Reshaping a nanobody against a head decoration protein

An arginine stands out on this face of the head decoration protein from a Neisseriales bacterium: its charged tip pairs with an aspartate of the starting nanobody, while a binder phenylalanine lies against it.

Target: MEVKMPNVFKDEYQNYDNLLTEATVKYTTGTETLQKGNKLKRGAVLGYISGTDKVTLVNKGATDTSKSVYCILATDIDATDKDMVVPVYYSGGFNTRNLTFGGNDTYKDHKLSARLVSIFFNSIPRG

Starting nanobody: QVQLVESGGGVVQTGDSLMLSCTVSGHTSNIDWYGWFRQTPRKQREFVAAIWDINGEKIYGNSVKGRFTVSRDNAKNMVYLRMNSLKPEDTAVYFCAVTLPSYYGGYLDFGTMYWGQGTQVTVSS

The predicted pose of the binder on its target:
């Protein structure tokens, strides 16, 4: 006869699951150098340019590593004329309605690469 | 609504120190970060420094790192910028900024950035 685990453990886990769900996506932050030529608003999704120490607006059509999500811009910034140090999120959960991407990209083009770096998109429709 | 009022600007000499203050008032729950930016005529607004609300981490632009310090007083809803070893190239209008994220469905939804009116800092040679 197989021993059933008591429902008490499930209920206890469900209570912690509610707390963990709100806290399971940690928001980690830092600083990156935004490459010259970018004029962006907070919520711009950024890729890392391999072989550099810089980030740029993510674009699925890029031929380098900046085709994949690395971080999300935390400030409006105009780096048209020079590289600029900017605050970023490295991880967390983000609603998609104020995210921006390069070219004609959408969050659907990038949600896999974002998840691989602990950035989670949610597309809850606005009411 | 959030309102920001900067103070502490003025005219100083190369090598001097100056402290800017910013009072943040209004609906201030869930501020993401407190920041300082600066702008000279005909140039884009430049990031200077910020302090993240969630973890207190301080970040600085390359041109001010080691000379400027950002700090805050949560009880008074104030943010400060201490500027040491000032140079003529630090001459600018300095703006305080905050960001107000909201949460929708348990996920961060990026909100509006709010800006103060700015305070002039002039560093004489």
């Amino acid at each position: 006869m197989e021993v059933k685990m008591p429902n008490v453990f499930k209920d206890e886990y469900q209570n912690y699951d509610n707390l963990l769900t709100e806290a399971t996506v940690k928001y980690t932050t830092g600083t990156e150098t935004l490459q010259k030529g970018n004029k962006l608003k907070r919520g711009a999704v950024l890729g890392y340019i391999s072989g550099t120490d810089k980030v740029t607006l993510v674009n699925k059509g890029a031929t380098d590593t900046s085709k994949s999500v690395y971080c999300i811009l935390a400030t409006d910034i105009d780096a048209t004329d020079k590289d600029m140090v900017v605050p970023v999120y490295y991880s967390g959960g983000f609603n998609t309605r104020n995210l921006t991407f390069g070219g004609n990209d959408t969050y659907k083009d990038h949600k896999l690469s974002a998840r691989l770096v602990s950035i989670f998109f949610n597309s809850i429709p606005r009411g | 609504q959030v309102q920001l009022v900067e103070s502490g600007g003025g005219v100083v000499q190369t090598g001097d120190s100056l402290m800017l203050s910013c009072t943040v008032s209004g609906h201030t729950s869930n501020i993401d970060w407190y920041g300082w930016f600066r702008q000279t005529p005909r140039k884009q607004r430049e990031f200077v420094a910020a302090i993240w609300d969630i973890n207190g981490e301080k970040i600085y632009g390359n041109s001010v790192k080691g000379r400027f310090t950002v700090s805050r007083d949560n009880a008074k809803n104030m943010v400060y910028l201490r500027m040491n070893s000032l140079k003529p190239e630090d001459t600018a209008v300095y703006f305080c900024a905050v960001t107000l994220p909201s949460y929708y469905g348990g996920y961060l939804d990026f909100g509006t950035m709010y800006w103060g009116q700015g305070t002039q800092v002039t560093v004489s040679s």

Structures and outcomes here are computed rather than measured, with each mutation's effect inferred from how a structure prediction rates the interface. Each step begins from the parent, the best design so far. Numbering is sequential along each chain, not by an antibody scheme.

Step 1. Problem: Binder Pro101, in CDR3, only grazes target Arg42. What does Pro101Ile do? Solution: It ranks better and becomes the parent. The isoleucine rests against target Tyr27, which also gains a hydrogen bond from binder Asp32. Covering that ring with a larger nonpolar side chain probably helps.

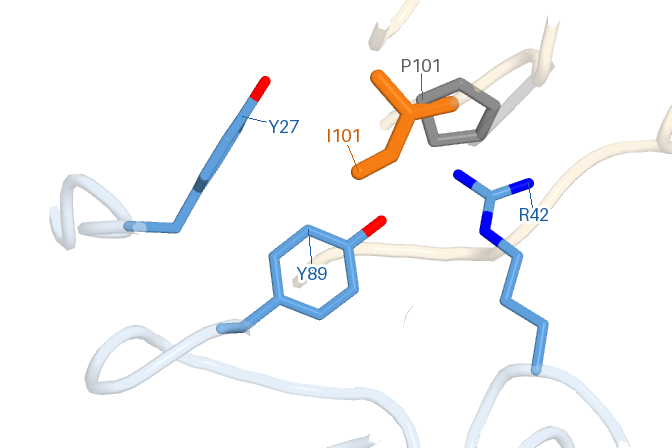
Pro101Ile beside target Tyr27, Arg42 and Tyr89, with the old side chain gray, the new one orange and target residues blue. Here and below, any dashes link polar atoms that lie close in one sampled model; the text counts only contacts that most of the models share.

Step 2. Problem: Binder Asn55 brushes target Thr29, while binder Tyr107, Leu108 and Phe110 surround target Phe94, the last also reaching target Arg42, Ile72 and Tyr89. How do Asn55Arg, Tyr107Phe, Leu108Phe and Phe110His fare? Solution: They are predicted to weaken binding greatly. Both new phenylalanines keep most earlier contacts, but binder His110 touches only target Asn98. Losing the nonpolar packing at 110 is the likeliest cause, though it is not isolated.

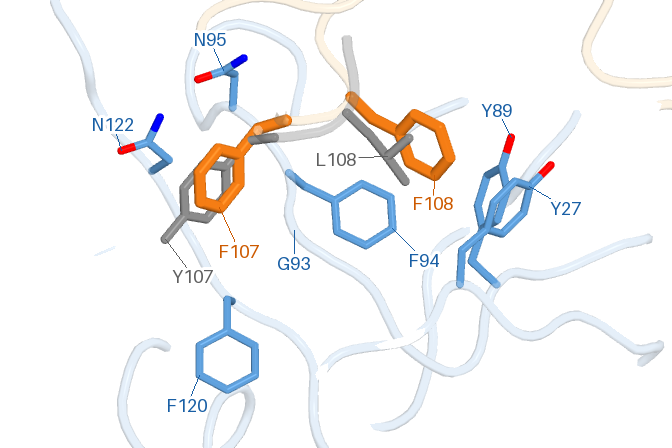
Tyr107Phe and Leu108Phe near target Tyr27, Phe94 and Phe120.

Step 3. Problem: Binder Trp52 covers target Pro87 and Tyr89; binder Thr99, Leu108 and Met113 meet target Arg42, Tyr27 and Thr75, respectively. What follows from Trp52Phe, Thr99Ala, Leu108Tyr and Met113Tyr? Solution: The variant ranks worse. Binder Tyr113 adds hydrogen bonds, but binder Glu46 loses its salt bridge to target Lys82, and backbone bonding to target Asn95 thins. A bulky ring at 108 may fit poorly.

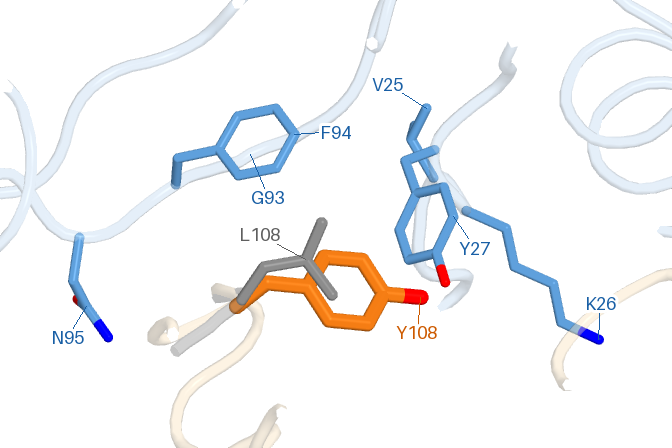
Leu108Tyr among target Tyr27, Gly93, Phe94 and Asn95.

Step 4. Problem: Binder Trp52 also touches target Thr29 and Ala74, and binder Thr99 leans on target Arg42. What about Trp52Tyr with Thr99Phe? Solution: The pair ranks far worse, and no reliable binding arrangement emerges. Crowding beside the arginine is plausible, but there are no contacts to confirm it.

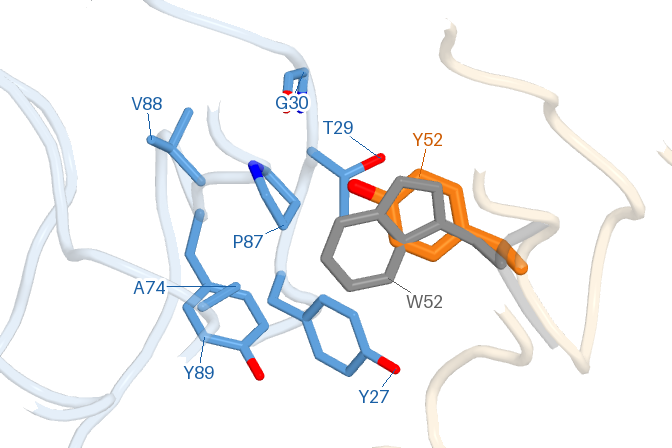
Trp52Tyr overlaid on the parent's pose, near target Thr29, Pro87 and Tyr89.

Step 5. Problem: Binder Trp52 lies on target Pro87, binder Tyr103 skims target Tyr27, binder Leu108 contacts target Tyr27 and Phe94, and binder Met113 meets target Thr75 and Asp76. What comes of Trp52Phe, Tyr103Leu, Leu108Ser and Met113Glu? Solution: They are predicted to strengthen binding, and all are kept. Phe52 preserves the tryptophan's contacts, and Leu103 settles against target Tyr27. Ser108 retains the backbone pairing with target Gly93 and Asn95 and adds a side-chain hydrogen bond to the Gly93 backbone. Glu113 bonds to target Thr75 despite the like charge of nearby Asp76. The added polar contacts may help, but no mutation can take sole credit.

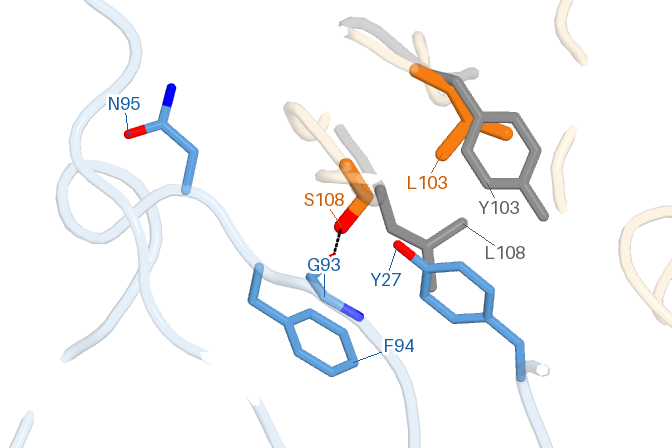
Leu108Ser and Tyr103Leu with target Tyr27, Gly93, Phe94 and Asn95.

Step 6. Problem: Binder Asn55 hydrogen-bonds to target Tyr27 and Thr29, and the backbone of binder Gly106 bonds to that same tyrosine. How do Asn55Gln and Gly106Tyr compare? Solution: Predicted binding diminishes sharply. Both replacements make only glancing contact, and binder Phe52 leaves target Ala74 and Pro87. The larger side chains seem to displace closely fitted loops.

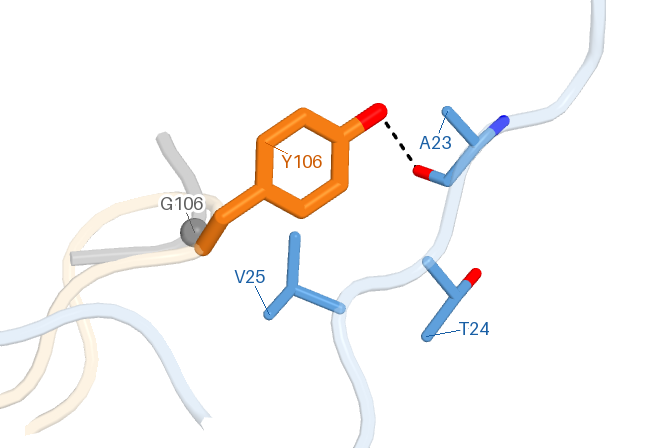
Gly106Tyr beside target Ala23, Thr24 and Val25.

Step 7. Problem: Binder Ser108 touches target Tyr27 and offers its hydroxyl to the backbone of target Gly93. What does Ser108Val change? Solution: This mutation alone ranks far worse. Valine keeps the backbone pairing and reaches target Phe94, but the hydroxyl bond disappears, along with some CDR2 contacts. A nonpolar side chain that branches close to the backbone may sit awkwardly where the chains pair.

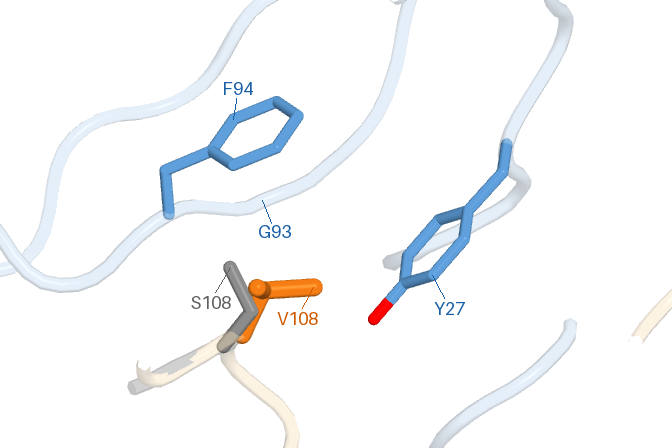
Ser108Val with target Tyr27, Gly93 and Phe94.

Step 8. Problem: Binder Asp32 forms the salt bridge to target Arg42; binder Glu57, Ile59 and Tyr104 contact target Thr29, Pro87 and Ile124, respectively. What happens with Asp32Leu, Glu57Asp, Ile59Met and Tyr104Arg? Solution: They rank far worse, leaving the nanobody's placement uncertain. Removing the arginine's charge partner is a reasonable suspect.

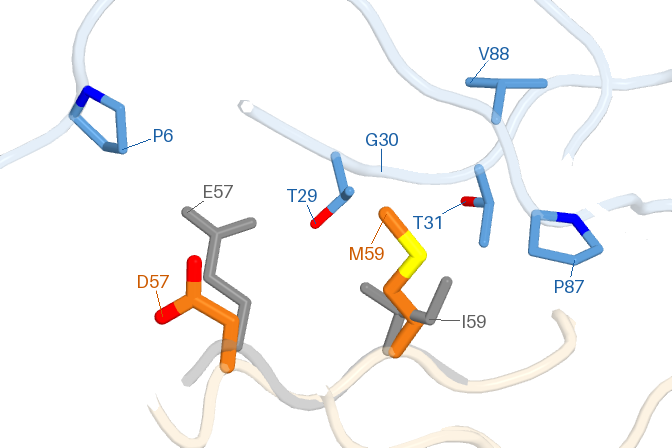
Ile59Met and Glu57Asp overlaid on the parent's pose, near target Thr29, Thr31 and Pro87.

Step 9. Problem: Binder Asp32 and Asp109 pair with target Arg42 and Arg97, while binder Phe52 and Asn55 both meet target Thr29. How do Asp32Ala, Phe52Leu, Asn55Ala and Asp109Ser perform? Solution: Binding is predicted to weaken greatly, and the complex cannot be modelled with confidence. Removing charges, a ring and an amide together probably strips away too much support.

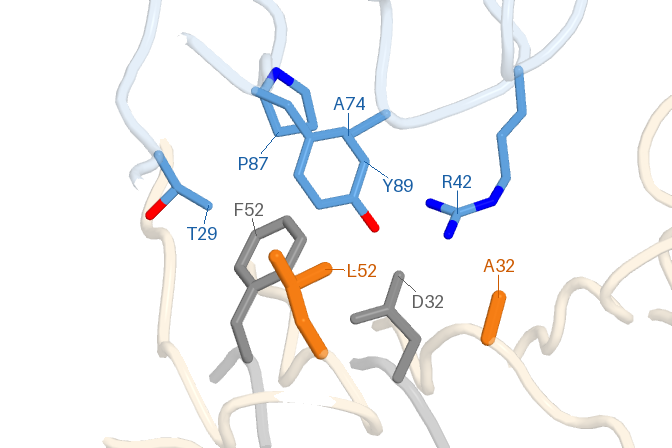
Phe52Leu and Asp32Ala near target Arg42, Pro87 and Tyr89.

Step 10. Problem: Binder Ile54 rests on target Tyr27, and binder Ile59 on target Gly30, Thr31 and Pro87. What is the effect of Ile54Leu with Ile59Phe? Solution: The design ranks far worse and has no dependable docked structure. Both positions stay hydrophobic, suggesting that shape matters along this part of CDR2.

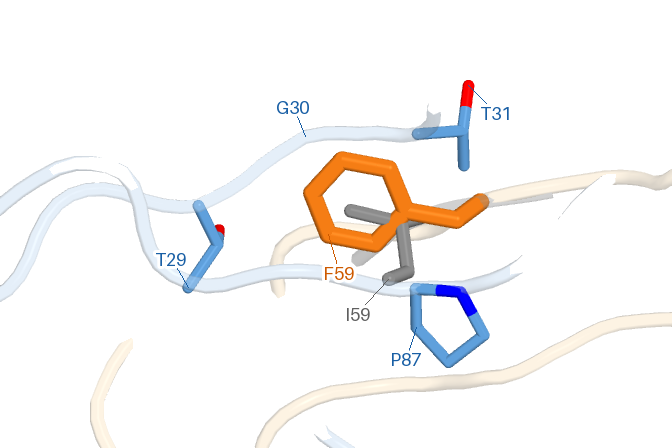
Ile59Phe beside target Gly30, Thr31 and Pro87.

Step 11. Problem: Binder Tyr104 lies against target Ile124. Where does Tyr104Trp rank? Solution: About level with the parent, which stays. The tryptophan finds no lasting contact, so packing here appears to contribute little.

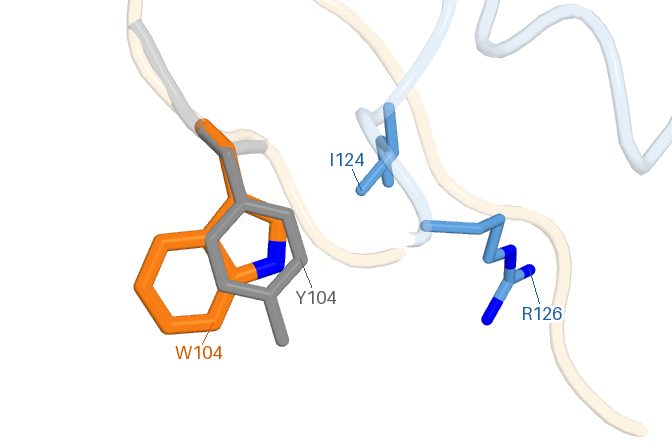
Tyr104Trp near target Ile124 and Arg126.

Step 12. Problem: Binder Trp33, Asn55 and Ser108 bond to the target backbone at Ala74, Tyr27 and Gly93, respectively, and binder Asp109 pairs with target Arg97. What do Trp33Tyr, Asn55Tyr, Ser108Thr and Asp109Tyr bring? Solution: They are predicted to diminish binding severely, with no trustworthy pose to inspect. Threonine branches like valine, which may again matter at 108, but the causes cannot be separated.

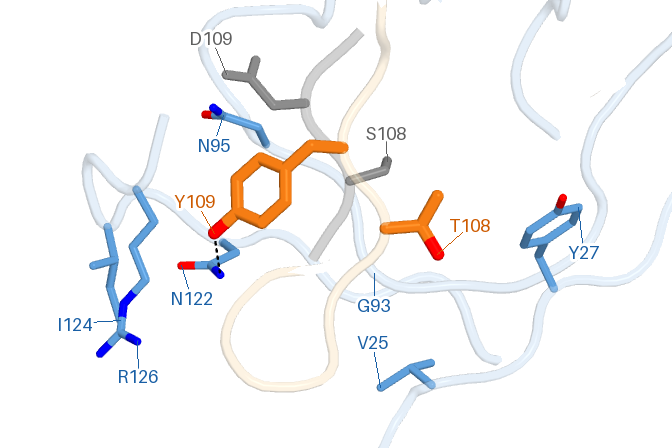
Ser108Thr and Asp109Tyr near target Tyr27, Gly93 and Asn95.

Step 13. Problem: Binder Asp53 has no regular partner on the target, while binder Thr99 touches and hydrogen-bonds to target Arg42. How do Asp53Leu and Thr99Ala fare? Solution: The pair is predicted to boost binding and is carried forward. Ala99 still touches the arginine, Leu53 lightly brushes target Asn15, Tyr16 and Leu19, and CDR3 rearranges its hydrogen bonds. Shedding a charge near that helix, or making room beside the arginine, may help; the contacts do not settle it.

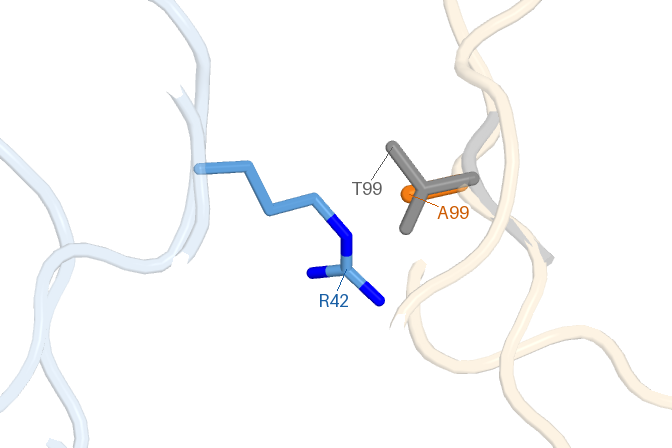
Thr99Ala beside target Arg42, with the earlier binder overlaid on the new pose.

Step 14. Problem: Binder Ser102 makes no consistent contact, whereas binder Asp109 bonds to target Asn95 and forms a salt bridge with target Arg97. What results from Ser102Gly and Asp109Ser? Solution: Predicted binding is essentially unchanged, and the parent stays. Gly102 remains unengaged, and Ser109 keeps the hydrogen bond without the salt bridge. That bridge therefore looks dispensable, which points to the other mutations in step 9.

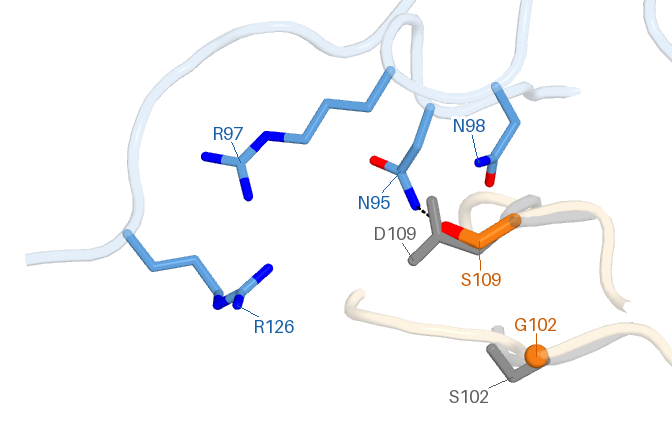
Asp109Ser and Ser102Gly with target Asn95, Arg97 and Asn98.

Step 15. Problem: Binder Glu57 bonds to both the side chain and backbone of target Thr29, and binder Leu103 now rests on target Glu22 and Ala23. What about Glu57Asp with Leu103Pro? Solution: They rank about the same and are not adopted. Asp57 keeps only the side-chain bond, and Pro103 has no persistent contact, so the lost interactions seem minor. Binder Ser108 also loses its hydroxyl bond to target Gly93, as it does in step 14, so that bond alone is unlikely to explain step 7.

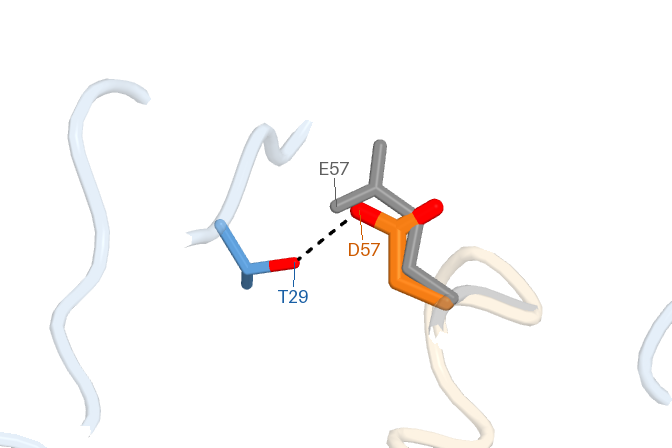
Glu57Asp beside target Thr29, with the earlier binder overlaid on the new pose.

The best design comes from step 13 and ranks far better than the start, with a confidently predicted interface. It carries Trp52Phe, Asp53Leu, Thr99Ala, Pro101Ile, Tyr103Leu, Leu108Ser and Met113Glu.

Final nanobody: QVQLVESGGGVVQTGDSLMLSCTVSGHTSNIDWYGWFRQTPRKQREFVAAIFLINGEKIYGNSVKGRFTVSRDNAKNMVYLRMNSLKPEDTAVYFCAVALISLYGGYSDFGTEYWGQGTQVTVSS

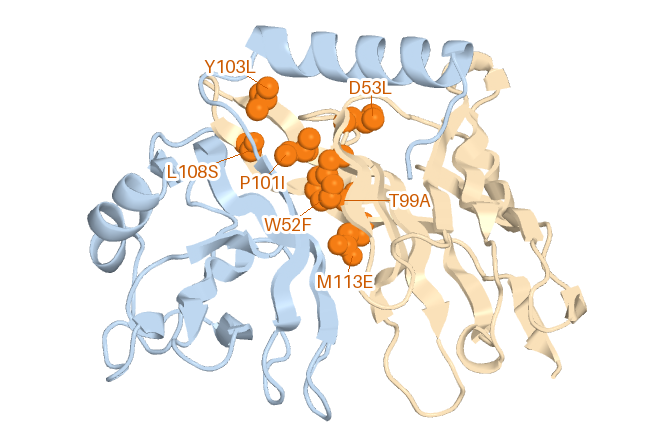
The final complex, with the target pale blue, the binder pale orange and side chains that differ from the start as orange spheres.

What does this target want from a binder? The predictions favor a CDR3 whose backbone pairs with target Gly93 and Asn95 through a small, polar serine at 108, flanked by aromatic rings at 107 and 110. Around target Arg42, they favor an acidic binder residue at 32 and a small one at 99. In CDR2, they favor phenylalanine at 52, asparagine at 55 and isoleucines at 54 and 59, facing target Tyr27, Thr29 and Pro87. Isoleucine is preferred to proline at binder position 101, while 57, 102, 103, 104 and 109 tolerate some change.

Valine at binder position 108 is the clearest thing to avoid. Judging only from combined mutations, the predictions also disfavor removing the charge at 32, placing histidine at 110, and adding large rings at 59, 99 or 106.